Nanobody substitutions against a carrier domain-containing protein

Target, a carrier domain-containing protein: MNISQEVLRVVDEVLSLNGRSATFTRDTPLLGAIPELDSMAVVTLITTLEEQFGLVVDDDDIDGSTFATVGSLTDFVSSKLAT

Starting nanobody, numbered sequentially along the chain: DVQLVESGGGLVQAGGSLRLSCAASGFTSSRSVLYWGRQAPGKGREWVSGISASGRYKAYASSVKGRFTISRDNAKNTLYLQMNNLKPEDTALYYCVKKQRVYNPSTGTYTHEKYWGQGTQVTVSS

The predicted pose of the binder on its target:
């Protein structure tokens, strides 16, 4: 399983990027930088990540840095899978 | 077909409370996002609050944060909105929305489809 590739596929799907995620790197900013990523998109993204990776995510797991970049989101998913 | 039916609206004085319900029927999945939207007369639709499929992640519009509480009962396929300290500007038709992830085996891709309720009217008098 390539966690970063799967996270990017989910981001592309949820935000309807039509493959634009192919240019993304770990440093690519997300929240505040991509207009498609609004509050509803965050809820959808979390739900889709839960389904894709078999995770449970609640309010206490999320802070202001979680969706800052592709890298921070990927690290969050990796951390949840390690536990 | 998915059907969403809202209830619990009514006339209430400012400062009052209401609890809205949204019952989902038809083909549904517990792995869907549910949210509340509203539309005041002569205005566009406004997102109010959303909840993840697990029910453990919740988000609110800034105008209602601290006053409204979203919840869901996945066993009953029902979405709730507890509205406290209501204000005249909360007057609107409140509707629930289901966002469902749908797999297309022909393309090997997922899409997210929306289903809408008819809404329940909330009127807050001053």

All structures and outcomes here are model predictions, untested by experiment.

Suppose Y35D and R101Y were present. Would the starting nanobody, the current lead, become a poorer binder?

Result: Yes, far poorer, the model predicts. In the lead, CDR1 residue Y35 rests against target M40, while R101 in CDR3 forms salt bridges with target E13 and E51. The mutant has no reliable pose. Losing a positive charge and adding a negative one may both hurt against this acidic target.

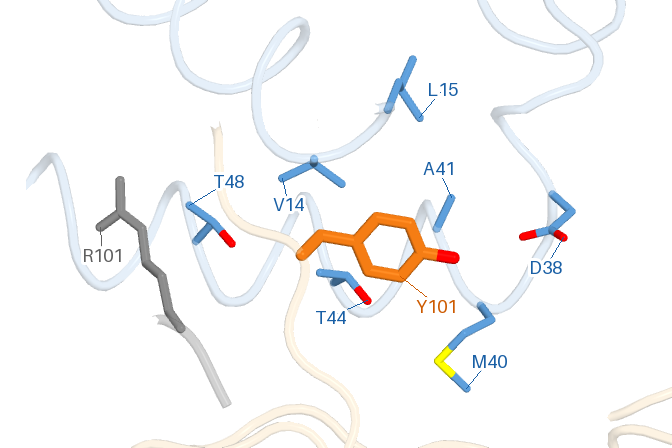
R101Y overlaid on the lead's pose, with the old side chain gray, the new one orange and target residues, including V14, T44 and T48, blue. Throughout, dashed lines are the polar contacts of just the one model drawn; the text counts only contacts that most of the models share.

Hypothetically, would S52I make binding worse or better?

Result: Worse, as modelled. S52 in CDR2 only grazes the target. Isoleucine reaches target V43 and I46, but binder A53 loses its backbone hydrogen bond to target T47, so the extra bulk may displace the loop.

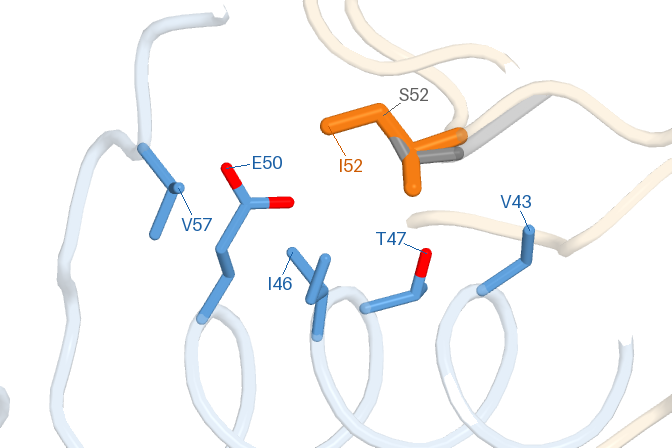
S52I near target V43, I46 and T47.

Does the R56K mutant hold the target more tightly?

Result: Seemingly not; its predicted grip stays similar. Lysine at this CDR2 position loses arginine's salt bridge to target D58 and contact with target V56. It still lies against D58 and keeps the backbone hydrogen bond to target D59, which may suffice. The lead keeps R56.

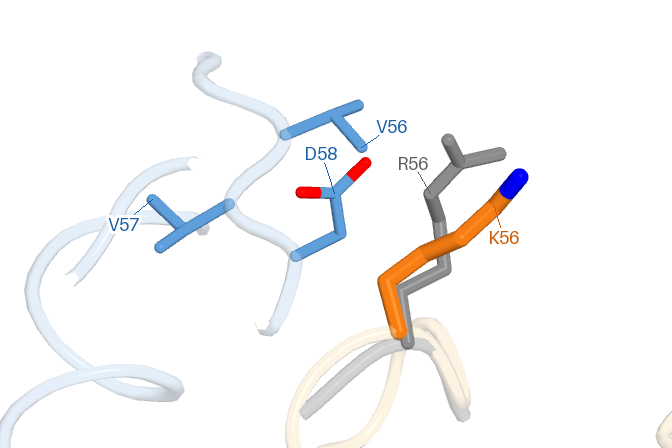
R56K near target V56, V57 and D58.

If the mutant with R31Y, K58S and R101D were made, would it lose grip?

Result: Yes, its predicted grip loosens greatly, leaving no dependable pose. R31 in CDR1 has little target contact, and K58 in CDR2 bonds to target D59 through its backbone. Aspartate at 101, facing target E13 and E51, is the likeliest culprit, though it is not isolated here.

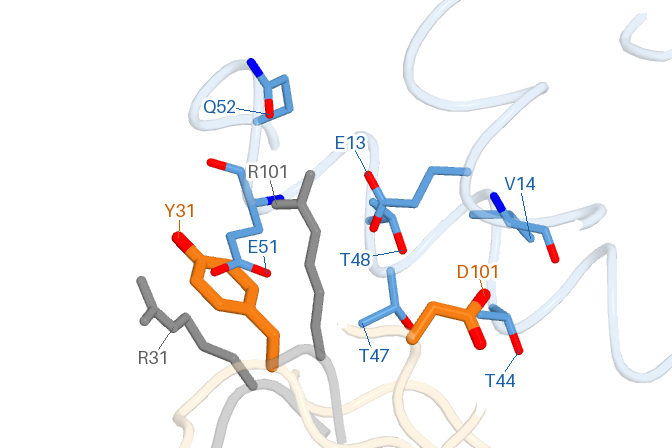
R101D and R31Y overlaid on the lead's pose, near target E13, T47 and E51.

Is Y57N bad news for binding?

Result: Yes, very bad news in the prediction, which finds no convincing pose. Y57 in CDR2 covers a hydrophobic patch of target V42, V43, I46 and I62. Small, polar asparagine presumably cannot replace that ring.

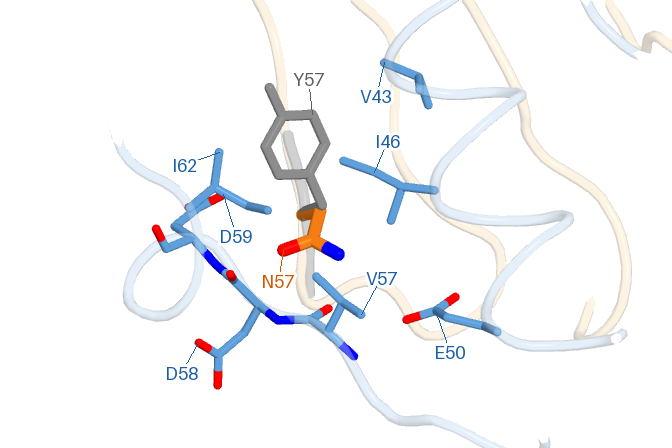
Y57N overlaid on the lead's pose, near target V43, I46 and I62.

Do V33P and S52T leave binding better or worse than in the current lead?

Result: Better, by prediction. In CDR1, V33 contacts target V43, T44 and T47, whereas proline keeps only T47. T52 now meets target I46, and binder Y35 gains contact with target V43 and a hydrogen bond to the backbone of T44. The loops may sit more snugly, but credit cannot be divided. This mutant becomes the current lead.

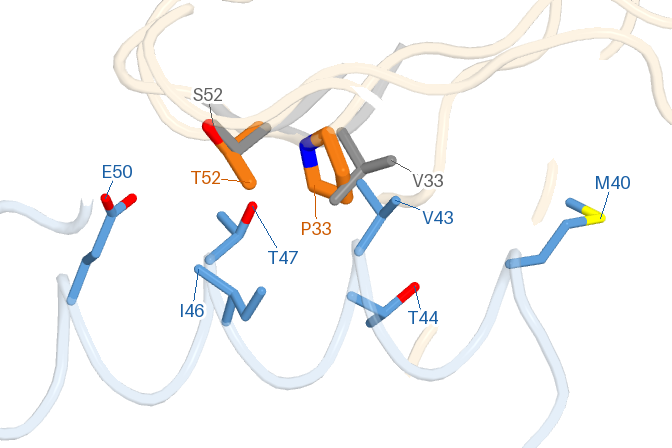
V33P and S52T near target V43, T44, I46 and T47.

Suppose R56K and Y110I were present. Would the nanobody become a poorer binder?

Result: Yes, it is predicted to be much poorer, with no trustworthy pose. Since R56K alone was tolerated earlier, suspicion falls on Y110I, which removes a CDR3 ring lying against target E13.

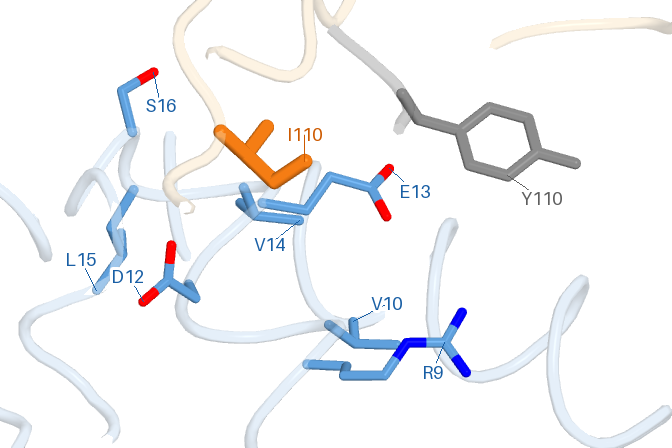
Y110I overlaid on the lead's pose, near target E13 and V14.

Hypothetically, would G50F make binding worse or better?

Result: Far worse, as computed, and the pose is uncertain. G50 in CDR2 just brushes target V43, and there is probably no room for a phenyl ring between it and the target helix.

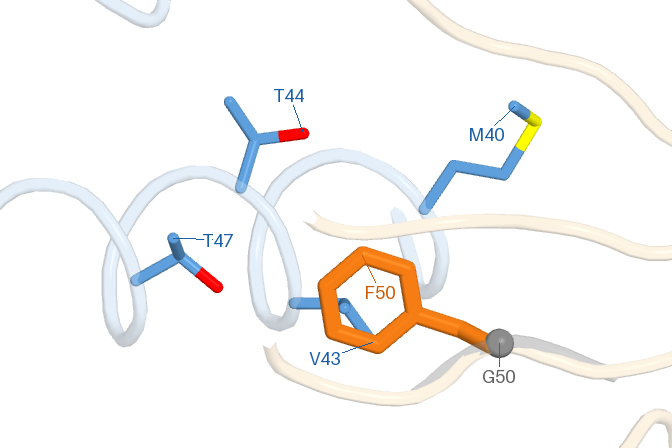
G50F overlaid on the lead's pose, near target M40 and V43.

Does the mutant with S32R and Y57N hold on more tightly?

Result: Seemingly not; its predicted grip loosens greatly. R32 gives a previously idle CDR1 position a salt bridge to target E51. N57 hydrogen-bonds to target V57 and D59, but of the hydrophobic patch retains only I46, and binder R56 loses its backbone bond to D59. The new polar contacts apparently cannot make up for the ring.

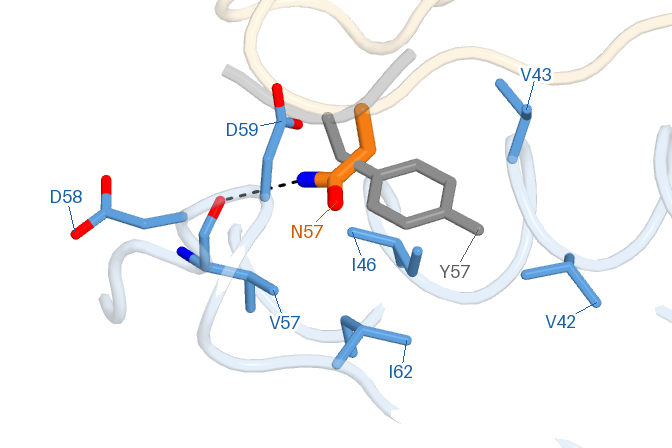
Y57N near target I46, V57, D59 and I62.

If the Y35L mutant were made, would it lose grip?

Result: No, its predicted grip stays about the same. Leucine gives up tyrosine's hydrogen bonds to target M40 and T44 and its contact with V43, but still nestles against M40, which binder A59 now also reaches. Those hydrogen bonds therefore look dispensable. The lead is unchanged.

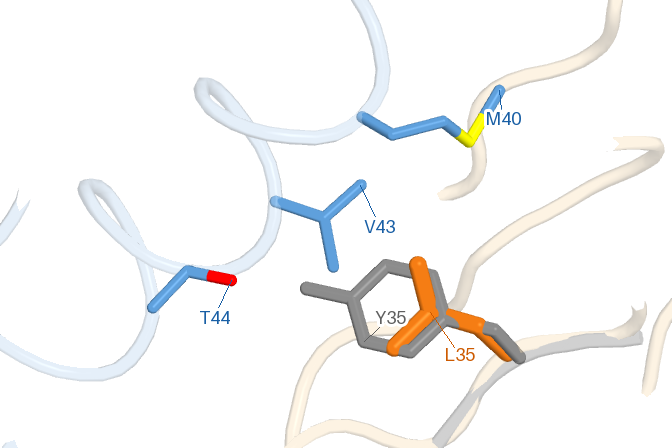
Y35L near target M40, V43 and T44.

Are I51V, A53G and K99I together bad news for binding?

Result: No, the model says they are good news. In CDR2, position 51 still only skims target V43, and G53 preserves the backbone bond to target T47. In CDR3, isoleucine gives up K99's hydrogen bond to target T44, which binder P33 now contacts. These small shifts do not clearly explain the gain or single out a substitution. All three join the current lead.

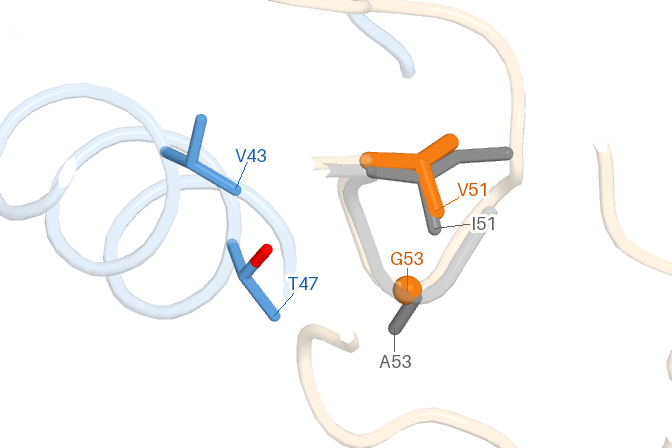
A53G and I51V near target V43 and T47.

Does Y35H leave binding better or worse than in the current lead?

Result: Better, according to the prediction. Histidine keeps contact with target M40 and V43 without tyrosine's hydrogen bonds. Binder V97 now reaches M40, although binder T52 and Y57 lose touch with V43, and Y57 with target V42. The smaller ring may let M40 settle closer to CDR3. This mutant becomes the current lead.

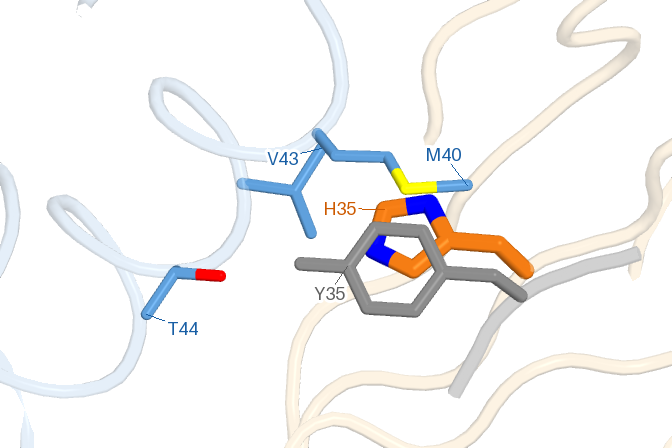
Y35H near target M40, V43 and T44.

Suppose H35W, I99H and H112Q were present. Would the nanobody become a poorer binder?

Result: Yes, far poorer in the model. W35 still contacts target M40 and V43. H99 trades isoleucine's contact with M40 for a hydrogen bond to target T44, and binder V97 also loses M40. In CDR3, Q112 keeps histidine's hydrogen bond to target E13 and adds one to T48. Poorer packing around M40 may outweigh the added bonds, though no substitution is isolated.

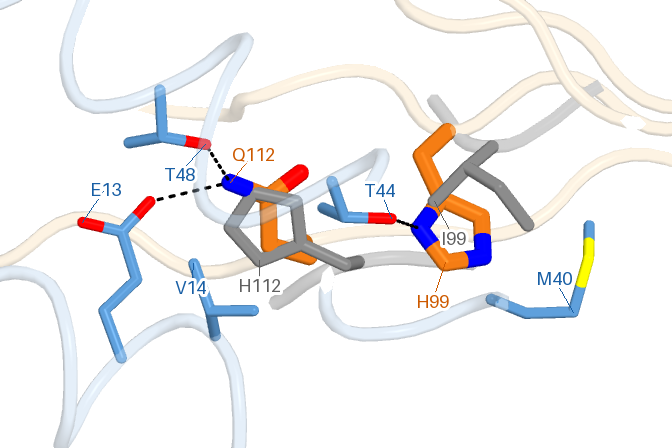
H112Q and I99H near target E13, M40, T44 and T48.

Hypothetically, would P33V make binding worse or better?

Result: Worse, as predicted. Both residues contact target V43, T44 and T47, and binder R101 even regains contacts with target T48, E51 and Q52, so contacts do not explain the loss. Proline's rigidity may help shape CDR1, and it stays.

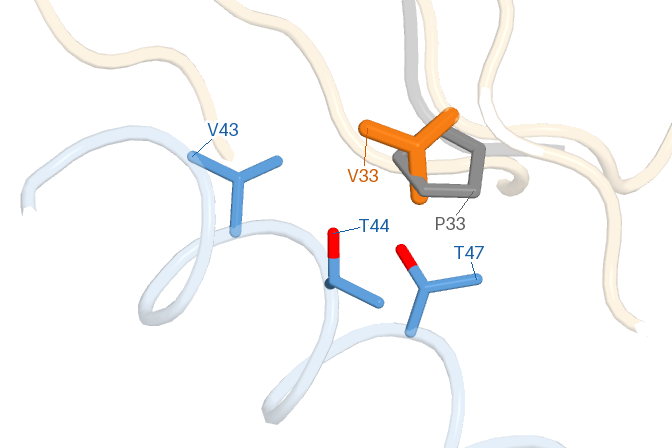
P33V near target V43, T44 and T47.

Does the mutant with S54F, Y57T and Y110L hold on more tightly?

Result: Seemingly not; its predicted grip is far looser and its pose unresolved. It removes the hydroxyl through which S54 in CDR2 bonds to target E50, the ring against target I46 and I62, and the ring against target E13. Any of these could matter.

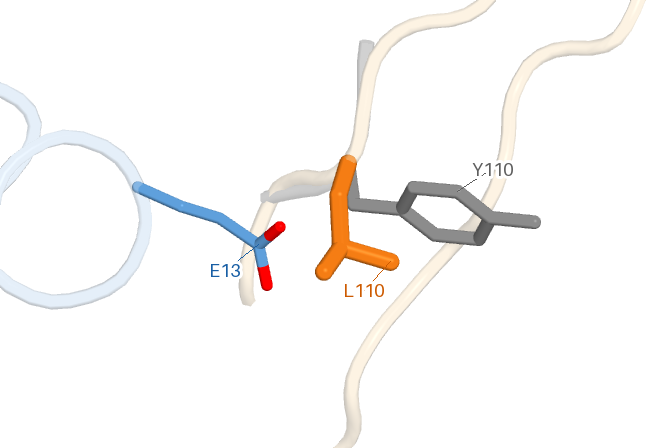
Y110L overlaid on the lead's pose, near target E13.

If the R101Y mutant were made, would it lose grip?

Result: Yes, its modelled grip loosens sharply, with no reliable pose. In the current lead, R101 forms a salt bridge with target E13, which neutral tyrosine cannot do. As the only substitution, R101Y points to the importance of this arginine, probably through its charge.

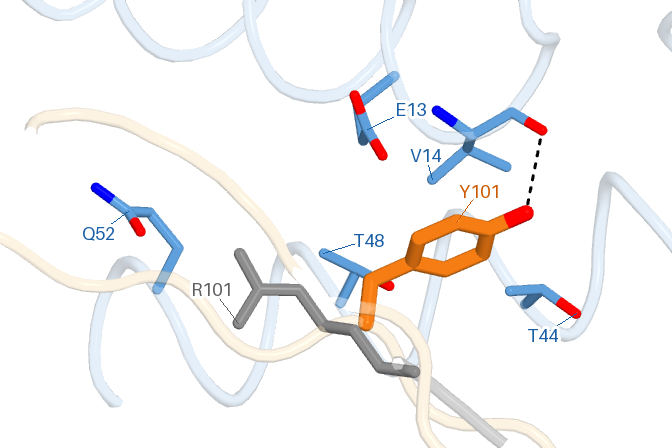
R101Y near target E13, V14, T48 and Q52.

Are P33Q and R101Y bad news for binding?

Result: Yes, the prediction is very poor and yields no credible pose. Glutamine replaces the compact proline against target V43, T44 and T47, but R101Y is highly damaging alone, so the effect of P33Q remains unknown.

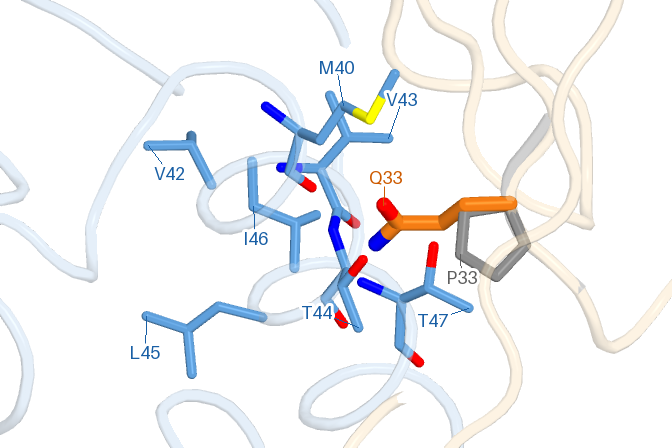
P33Q overlaid on the lead's pose, near target V43, T44 and T47.

Do R56E and Y110F leave binding better or worse than in the current lead?

Result: Far worse by prediction, with no settled pose. Glutamate puts a negative charge beside target D58 and D59, where arginine and lysine are both tolerated. Repulsion is plausible, but removing the Y110 hydroxyl near target E13 may also contribute.

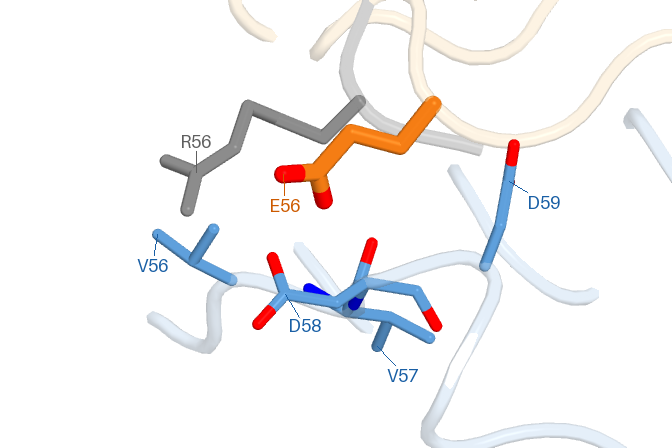
R56E near target V56, D58 and D59.

The best design carries V33P, Y35H, I51V, S52T, A53G and K99I. It has a confidently modelled interface and is predicted to bind far better than the starting nanobody.

Final sequence: DVQLVESGGGLVQAGGSLRLSCAASGFTSSRSPLHWGRQAPGKGREWVSGVTGSGRYKAYASSVKGRFTISRDNAKNTLYLQMNNLKPEDTALYYCVKIQRVYNPSTGTYTHEKYWGQGTQVTVSS

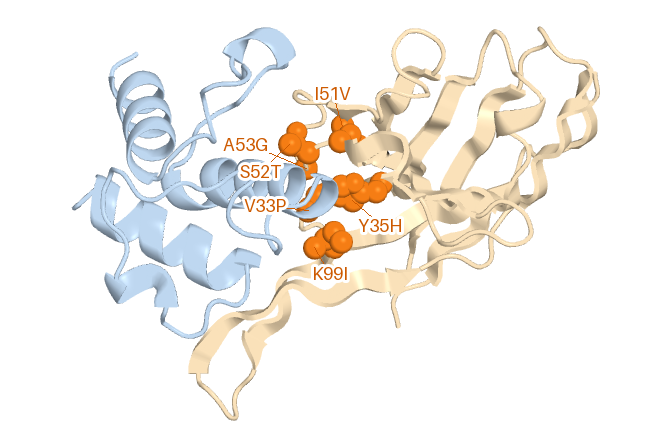
The final complex, with the target pale blue, the binder pale orange and side chains that differ from the start as orange spheres.

For this target, the predictions favor close packing along the helix bearing M40, V43, T44, I46 and T47. On the binder, that means proline at 33, histidine over tyrosine or leucine at 35, glycine at 50, a modest side chain such as threonine at 52, and W47, V97 and I99 around target M40. Aromatic Y57 should cover target I46 and I62.

At the acidic edges, they favor R101 toward target E13, supported by Y110 and H112, and arginine or lysine at binder position 56 beside target D58. Binder G53, S54 and K58 supply hydrogen bonds to target T47, E50 and D59, respectively. The predictions argue against bulk at 50 or 52, replacing Y57 or R101, and trading hydrophobic packing for extra hydrogen bonds. Acidic residues at 35, 56 or 101 and changes to Y110 also look risky, although these appear only alongside other substitutions.